An antibody Fv against a DUF2922 domain-containing protein

The target is a DUF2922 domain-containing protein from Abiotrophia, or possibly one domain of it: MTNLYYFEELPEEAQKMAVAFFQDQMRDDPVGYDLSQAEAEIMAGHYLLDVCGHPVLHISDHKKRTAPVALGRKS

The starting Fv has a heavy chain (HC) and a light chain (LC), each numbered sequentially from its first residue: VH: DVQLQESGPGLVKPSQSLSLTCTVTGYYKKKNYYWNWIRQFPGNELEWMGYIDYDGDTTYNPSLKSRISITRDTSKNQFFLQLNPVTTEDTATYYCARLNIYFGIFFYWGQGTLVTVSA VL: DIKMTQSPSLMSASPGEKVTMTCSASSSIHAVYWYQQKPRSSPKPWIYLTPLLASGVPARFSGSGSGTSYSLTISSMEAEDAATYYCQQRHNGIITFGAGTKLEIK

Folding the sequences together gives this model.
């Protein structure tokens, strides 16, 4: 089971990794441009992320759970 | 640097099959790219038809699921639409488009190809 | 299946006017996406993830909203902004578009 976190629940180091991930994804796309810190944080807020800050699941796909998925802000 | 182009017959008779090809140039990273068909009716309404992902898994608009098939040939950087059977209500401009799942928007669209369904 | 309702279907504005159009979802969603389309062209990506502007989109455009209610705003109308704007959402893999708002210059 992979523990999943909202961006705001991650430690600072994982938050930095998440921001860098989305900045890199945008630069890799041929239409890409440099996302600002604030823009990348908005993007990260649409995902549940692993403890390292890598996106795993869109928030829009979260509501159907048939197995335990740990959210970082729970107990 | 990425270009998508639709090709196929512009005229199809009712009850027959509509087959279109999207040819992609600049086809690189694939895991976060979903390959879509979208159509625009004469009244300008847009309808998403479906996509095929990197693993070859498809997702279709429920309104079309009994009639639609999306397939691909990765060796030719192509993906395909089949819609069978068609009626005159399927007359539309058909677009192929690439979705980047992380951004959630279609950054790249083909130019579109008009398909008329007429006796 | 989430229905997107755009309002108004048609509007006009003089140069310099503030323009606001809306997109309403039949149930709560997490983000909205906007496209600009001019005649004889494919739709262009315009705004994504609610407030983020696509590359090359003028800063006079903004997007906002949450839940079921979202909007696109032009702070000061310019003639080149005359176009049809479509909103779009994705939920559980299913994508739906609004019917569009046609914006004309007065």

All structures and effects described here come from computational prediction, not measurement, and real binding may differ.

The first design carries LC G93L, in CDR-L3, and the edit is predicted to be neutral. The glycine only grazes target D61, whereas the leucine rests against that residue and makes a backbone hydrogen bond with it. The added contact brings no evident gain, perhaps because a hydrocarbon side chain has little to offer a charged aspartate. The starting design remains the incumbent, the best so far and the one on which the next edit is made.

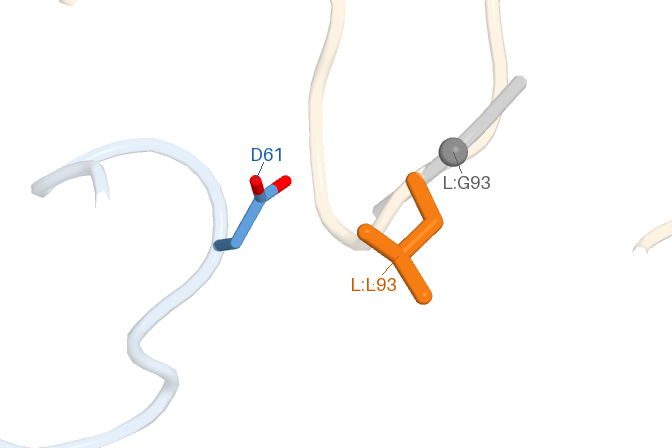
LC G93L is shown beside target D61, with the old side chain in gray, the new one in orange and target residues in blue. Throughout, dashed lines are the polar contacts of just the one model drawn; the discussion ignores those that don't recur across predictions.

HC F103L, in CDR-H3, is predicted to be deleterious. The phenylalanine spans target Q25, M26 and M43, all helical residues, while the leucine keeps only M26. LC Y48 picks up a contact with M43, but this does not make good the loss. The likely reason is that a broad aromatic face, a good partner for methionine, covers this patch more fully than a smaller branched side chain can. The phenylalanine stays.

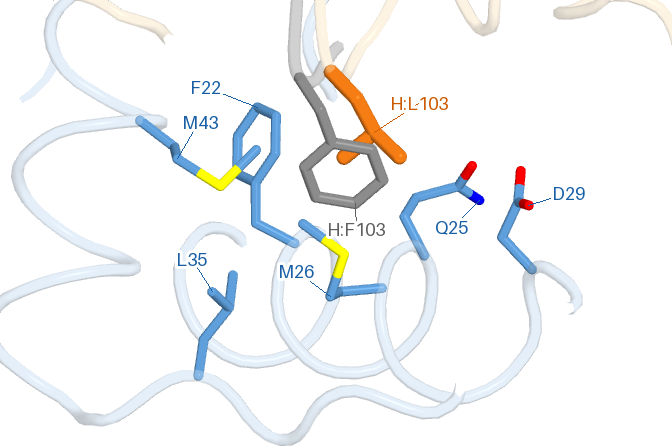
HC F103L is shown with target F22, Q25, M26, D29, L35 and M43.

For LC S55Y, in CDR-L2, the predicted effect is neutral. The serine lies against target Y33, and the tyrosine holds that contact while extending to target V31. Elsewhere, LC H30 loses touch with target S60. The target's loop evidently leaves room for a ring here, but the gain and the loss may offset each other, and the incumbent is unchanged.

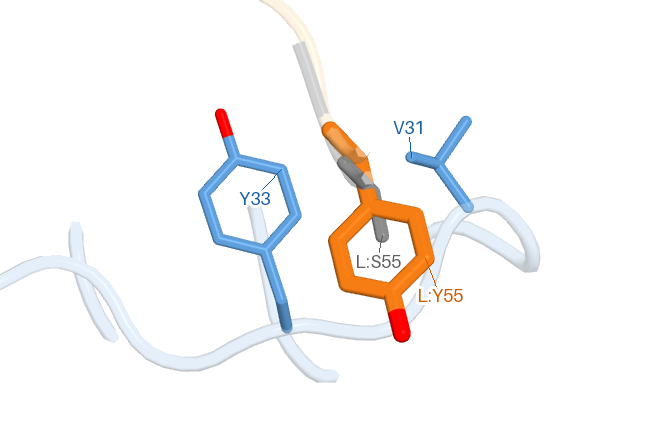
LC S55Y is shown with target V31 and Y33.

The design with HC Y108W, in CDR-H3, is predicted to do about as well as the incumbent. The tyrosine forms hydrogen bonds with target D29 and the backbone of target V31. Tryptophan gives these up and instead lays its larger ring against target P30 and V31. This loop offers both polar groups and nonpolar surface, and an aromatic residue seems able to use either to similar effect. The edit is not carried forward.

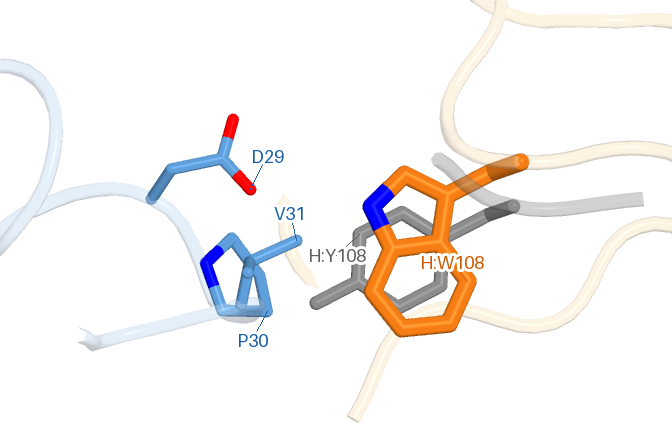
HC Y108W is shown with target D29, P30 and V31.

At the adjacent CDR-H3 position, HC F107L is predicted to be neutral. Phenylalanine touches target M26 and V31, and leucine retains V31 alone. The surrounding contacts are redistributed. HC Y33 gains a hydrogen bond to target D29, HC F103 reaches V31, and LC S55 makes a backbone-to-backbone hydrogen bond with V31. In return, HC Y108 loses its bond to D29, LC S55 leaves target Y33, and LC N92 loses its backbone bond to target D61. Such compensation may explain why the same substitution that is costly at HC 103 is tolerated here. The incumbent stands.

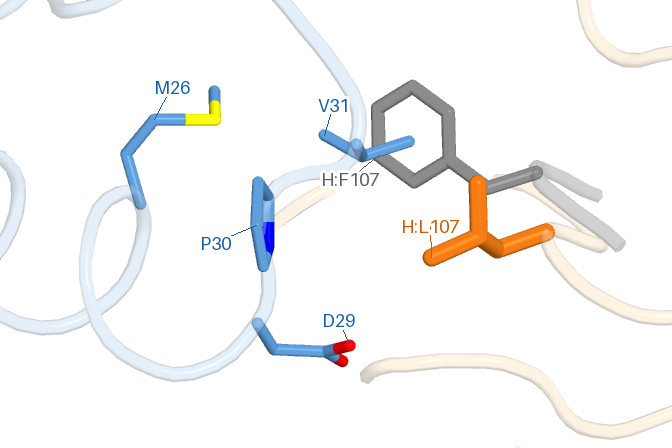
HC F107L is shown with target M26, D29, P30 and V31.

LC L52V, in CDR-L2, has a negative predicted effect. The leucine sits against target E39, I42 and M43, which lie along one face of a helix. Valine, shorter by a carbon, still meets E39 and I42 but no longer reaches M43. It probably fills this largely nonpolar site less well, and the leucine is retained.

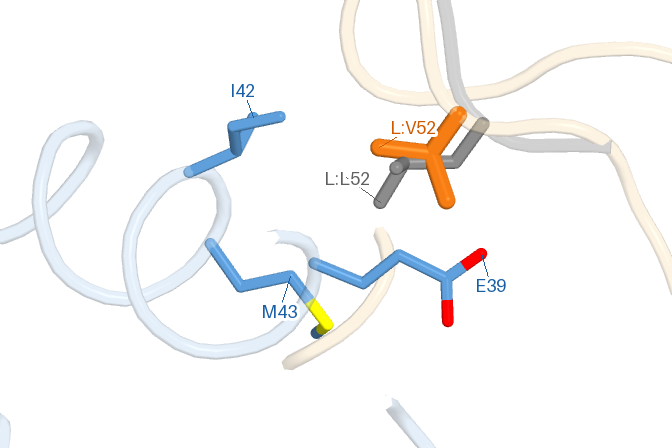
LC L52V is shown with target E39, I42 and M43.

Nearby in CDR-L2, LC L49P is predicted to be deleterious. Leucine and proline both contact target M43 and H46, so the contacts do not account for the result. Proline restricts the backbone and lacks an amide hydrogen, which may suit this loop poorly, though that is only an inference. The edit is discarded.

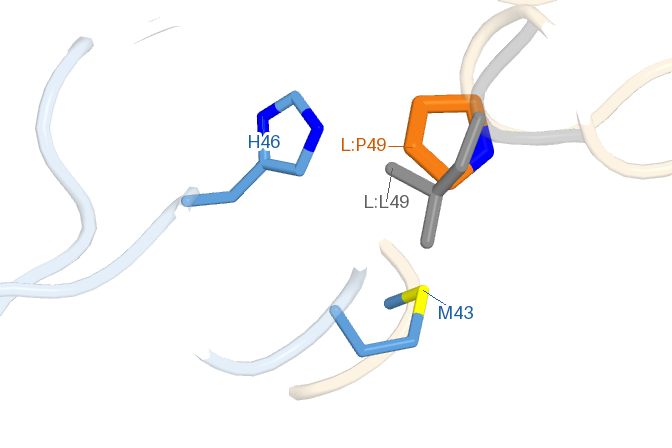
LC L49P is shown with target M43 and H46.

The next design carries LC L52F, and the predicted effect is negative. Phenylalanine touches the same target residues as leucine, namely E39, I42 and M43. LC Y48 gains a contact with M43, while LC S55 loses its contact with target Y33. These changes offer no clear cause. Taken with the valine result, they suggest that the site depends on size and shape as well as hydrophobicity, with leucine fitting better than either a shorter branch or a rigid ring. The starting design is still the incumbent.

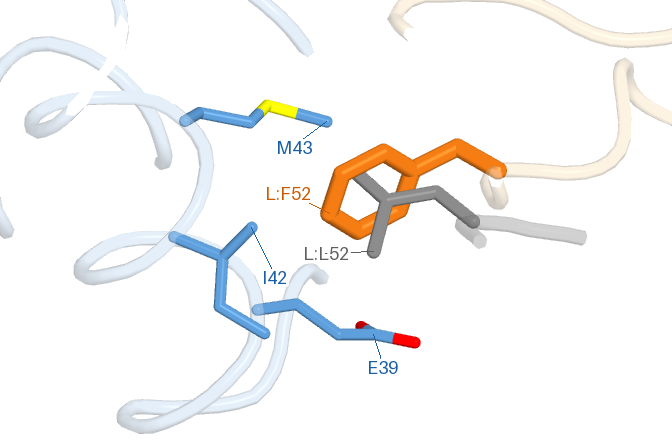
LC L52F is shown with target E39, I42 and M43.

HC G104R, in CDR-H3, is predicted to be beneficial. The glycine has no lasting contact with the target. Arginine lies along target H58, donates a hydrogen bond to target S60 and forms a salt bridge with target D61. Its chemistry appears well matched to this stretch, since the long side chain can rest against the histidine while the positively charged tip reaches the polar residues beyond. This design becomes the incumbent.

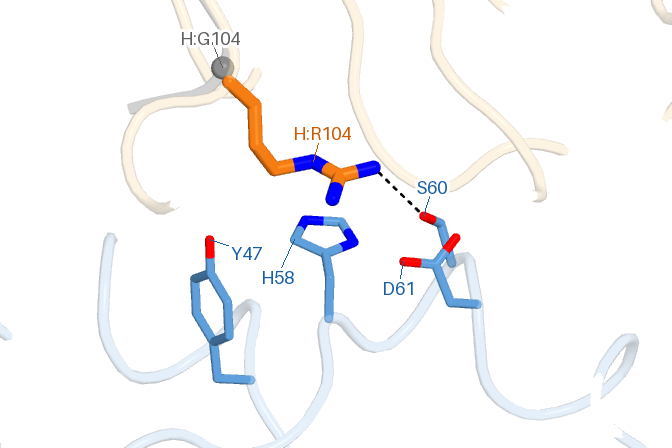
HC G104R is shown with target Y47, H58, S60 and D61.

On that background, LC H91T, in CDR-L3, has a positive predicted effect. In the incumbent, the histidine forms a hydrogen bond with the backbone of target S60, whereas the threonine makes only glancing contact with S60 and D61. HC R104 also loses its hydrogen bond to S60, and HC K29 gains a contact with target D28. The improvement is hard to read from these contacts. A smaller residue may ease crowding near the target's loop, and the bonds to S60 appear dispensable. The threonine joins HC R104 in the new incumbent.

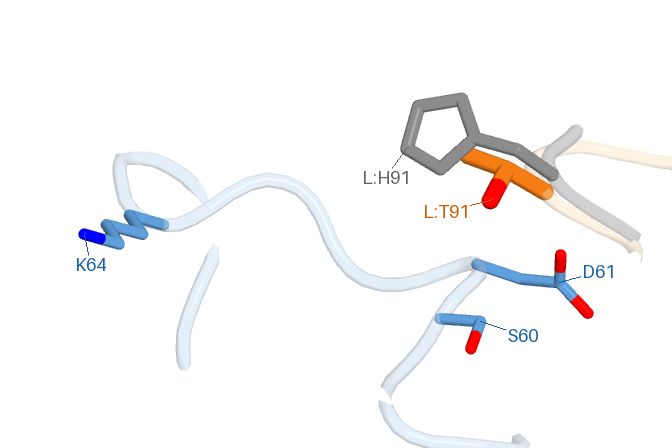
LC H91T is shown with target S60, D61 and K64.

HC Y33I, in CDR-H1, is predicted to be beneficial. In the incumbent, this tyrosine forms a hydrogen bond with target D29, which the isoleucine scarcely reaches. Other residues draw closer to the same target loop: HC R98 and HC Y108 gain contacts with P30, and HC F103 with D29. Meanwhile HC Y27 and HC K29 lose their interactions with target D28, and LC Y48 loses its hydrogen bond to target Y33. One plausible reading is that removing the ring lets CDR-H3 settle more closely against the loop, where D29 already has polar partners in HC R98 and HC N100. The edit is kept, so the incumbent now holds HC G104R, LC H91T and HC Y33I.

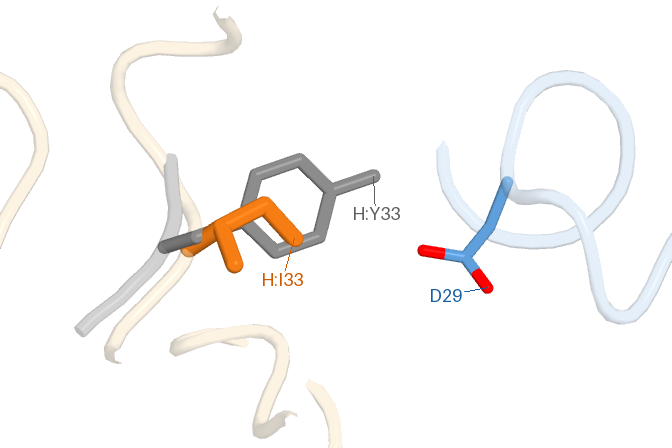
HC Y33I is shown with target D29.

With HC R104Y, the predicted effect is negative. Tyrosine preserves the contact with target H58 but cannot form the arginine's salt bridge with target D61. HC F107 and LC S55 gain interactions with target Y33, and LC R90 gains a backbone hydrogen bond with target S60. However, LC Y48 leaves target M43, and the backbone bond that LC L49 makes with target H46 in the incumbent is lost. Contact with H58 alone seems insufficient, even from a side chain with a polar tip, and the arginine stays.

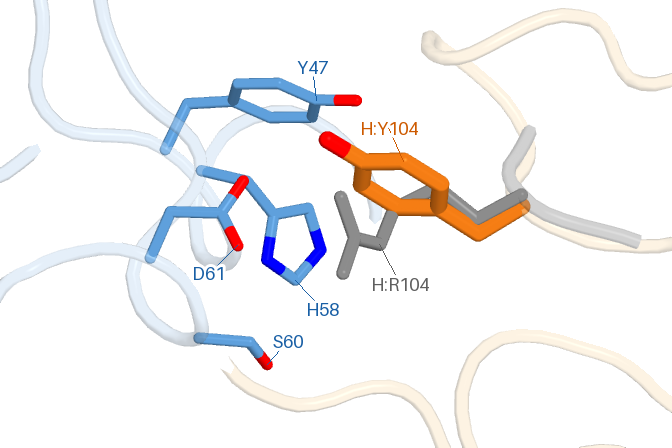
HC R104Y is shown with target Y47, H58, S60 and D61.

LC Y33K, in CDR-L1, is predicted to be strongly deleterious. The tyrosine only brushes target H58, and the lysine makes no persistent contact with the target. HC R98 loses target P30, HC F103 shifts from target D29 to L35, and LC L49 gains target I42 while losing its backbone bond to H46. So slight a direct contact is unlikely to explain so large a penalty. The ring may instead support the neighboring binder loops, or the lysine may place a positive charge unfavorably close to HC R104. The edit is rejected.

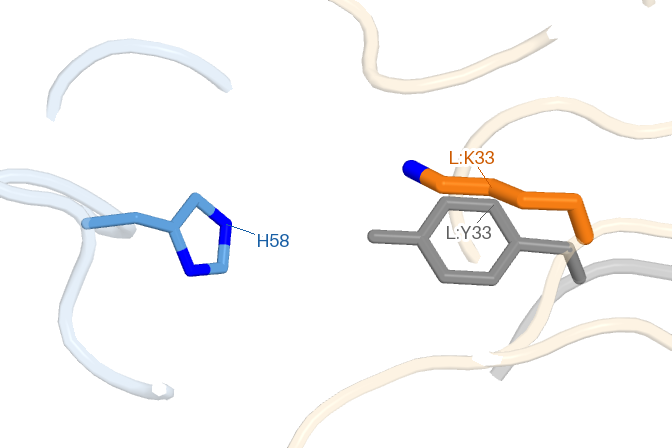
LC Y33K is shown with target H58.

The design carrying HC R104F has a negative predicted effect. Like tyrosine, phenylalanine rests against target H58 and forfeits the salt bridge with target D61. Here LC R90 takes over a salt bridge with D61, and both LC R90 and LC N92 gain backbone hydrogen bonds with target S60, while the bond between LC L49 and target H46 is again lost. The substitute ion pair does not rescue the design, which suggests that it matters where the charge is presented from. The incumbent is retained.

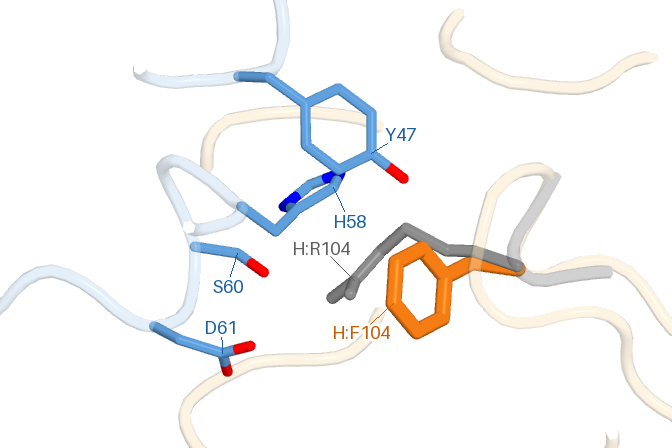
HC R104F is shown with target Y47, H58, S60 and D61.

HC R104V is predicted to be deleterious. The short valine has no charge for target D61 and only skims target H58. LC R90 and LC N92 make the same new bonds as in the phenylalanine design, but HC F107 loses target M26, LC L52 loses target M43, and LC L49 loses its backbone bond to target H46. That last bond disappears with each replacement of the arginine, so the arginine may help to seat the wider interface as well as pairing with D61. The edit is not adopted.

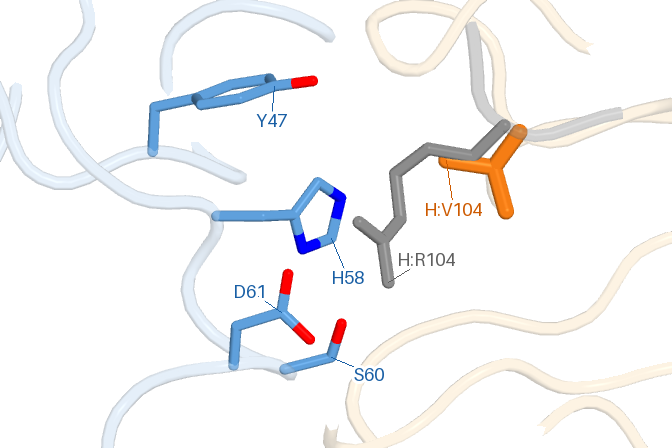
HC R104V is shown with target Y47, H58, S60 and D61.

The best design overall combines HC Y33I, HC G104R and LC H91T. It is predicted to be far better than the starting design, and its interface is modelled with confidence.

Its sequence is: VH: DVQLQESGPGLVKPSQSLSLTCTVTGYYKKKNIYWNWIRQFPGNELEWMGYIDYDGDTTYNPSLKSRISITRDTSKNQFFLQLNPVTTEDTATYYCARLNIYFRIFFYWGQGTLVTVSA VL: DIKMTQSPSLMSASPGEKVTMTCSASSSIHAVYWYQQKPRSSPKPWIYLTPLLASGVPARFSGSGSGTSYSLTISSMEAEDAATYYCQQRTNGIITFGAGTKLEIK

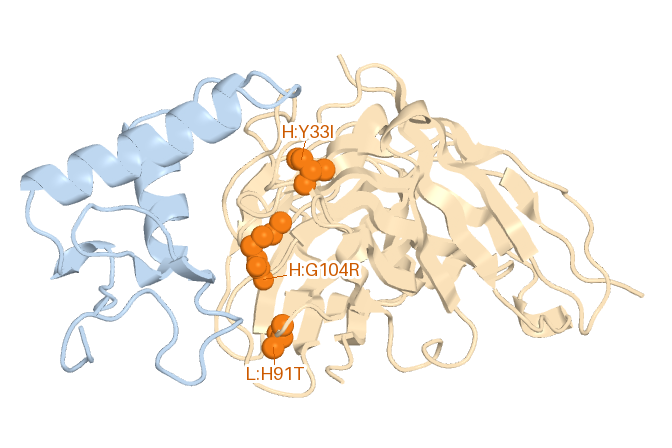
The whole final complex is shown with the target in pale blue, the binder in pale orange and the side chains that differ from the start as orange spheres.

For this target, the predictions favor a binder that covers the nonpolar helical surface and meets the acidic loop residues D29 and D61 with positive charge. CDR-H3 carries much of the interface. HC F103 is favored over leucine against target Q25, M26 and M43, and HC R104, reaching target H58 and D61, is favored over glycine, tyrosine, phenylalanine and valine. HC Y102 contacts target F21, F22, Q25, Y47 and P55, and shares with HC I101 the backbone hydrogen bonding to Y47, while HC R98 and HC N100 engage target D29. These positions look important in the model, although no edit tests them.

On the light chain, the predictions favor leucine at LC 49 and LC 52, facing the target helix that bears E39, I42, M43 and H46, and tyrosine at LC 33 despite its slight contact. They prefer isoleucine at HC 33 and threonine at LC 91 to larger residues that form direct hydrogen bonds. HC 107, HC 108, LC 55 and LC 93 tolerate the substitutions tried, without gain. The changes predicted to be worth avoiding are leucine at HC 103, an uncharged residue at HC 104, proline at LC 49, valine or phenylalanine at LC 52 and, most of all, lysine at LC 33.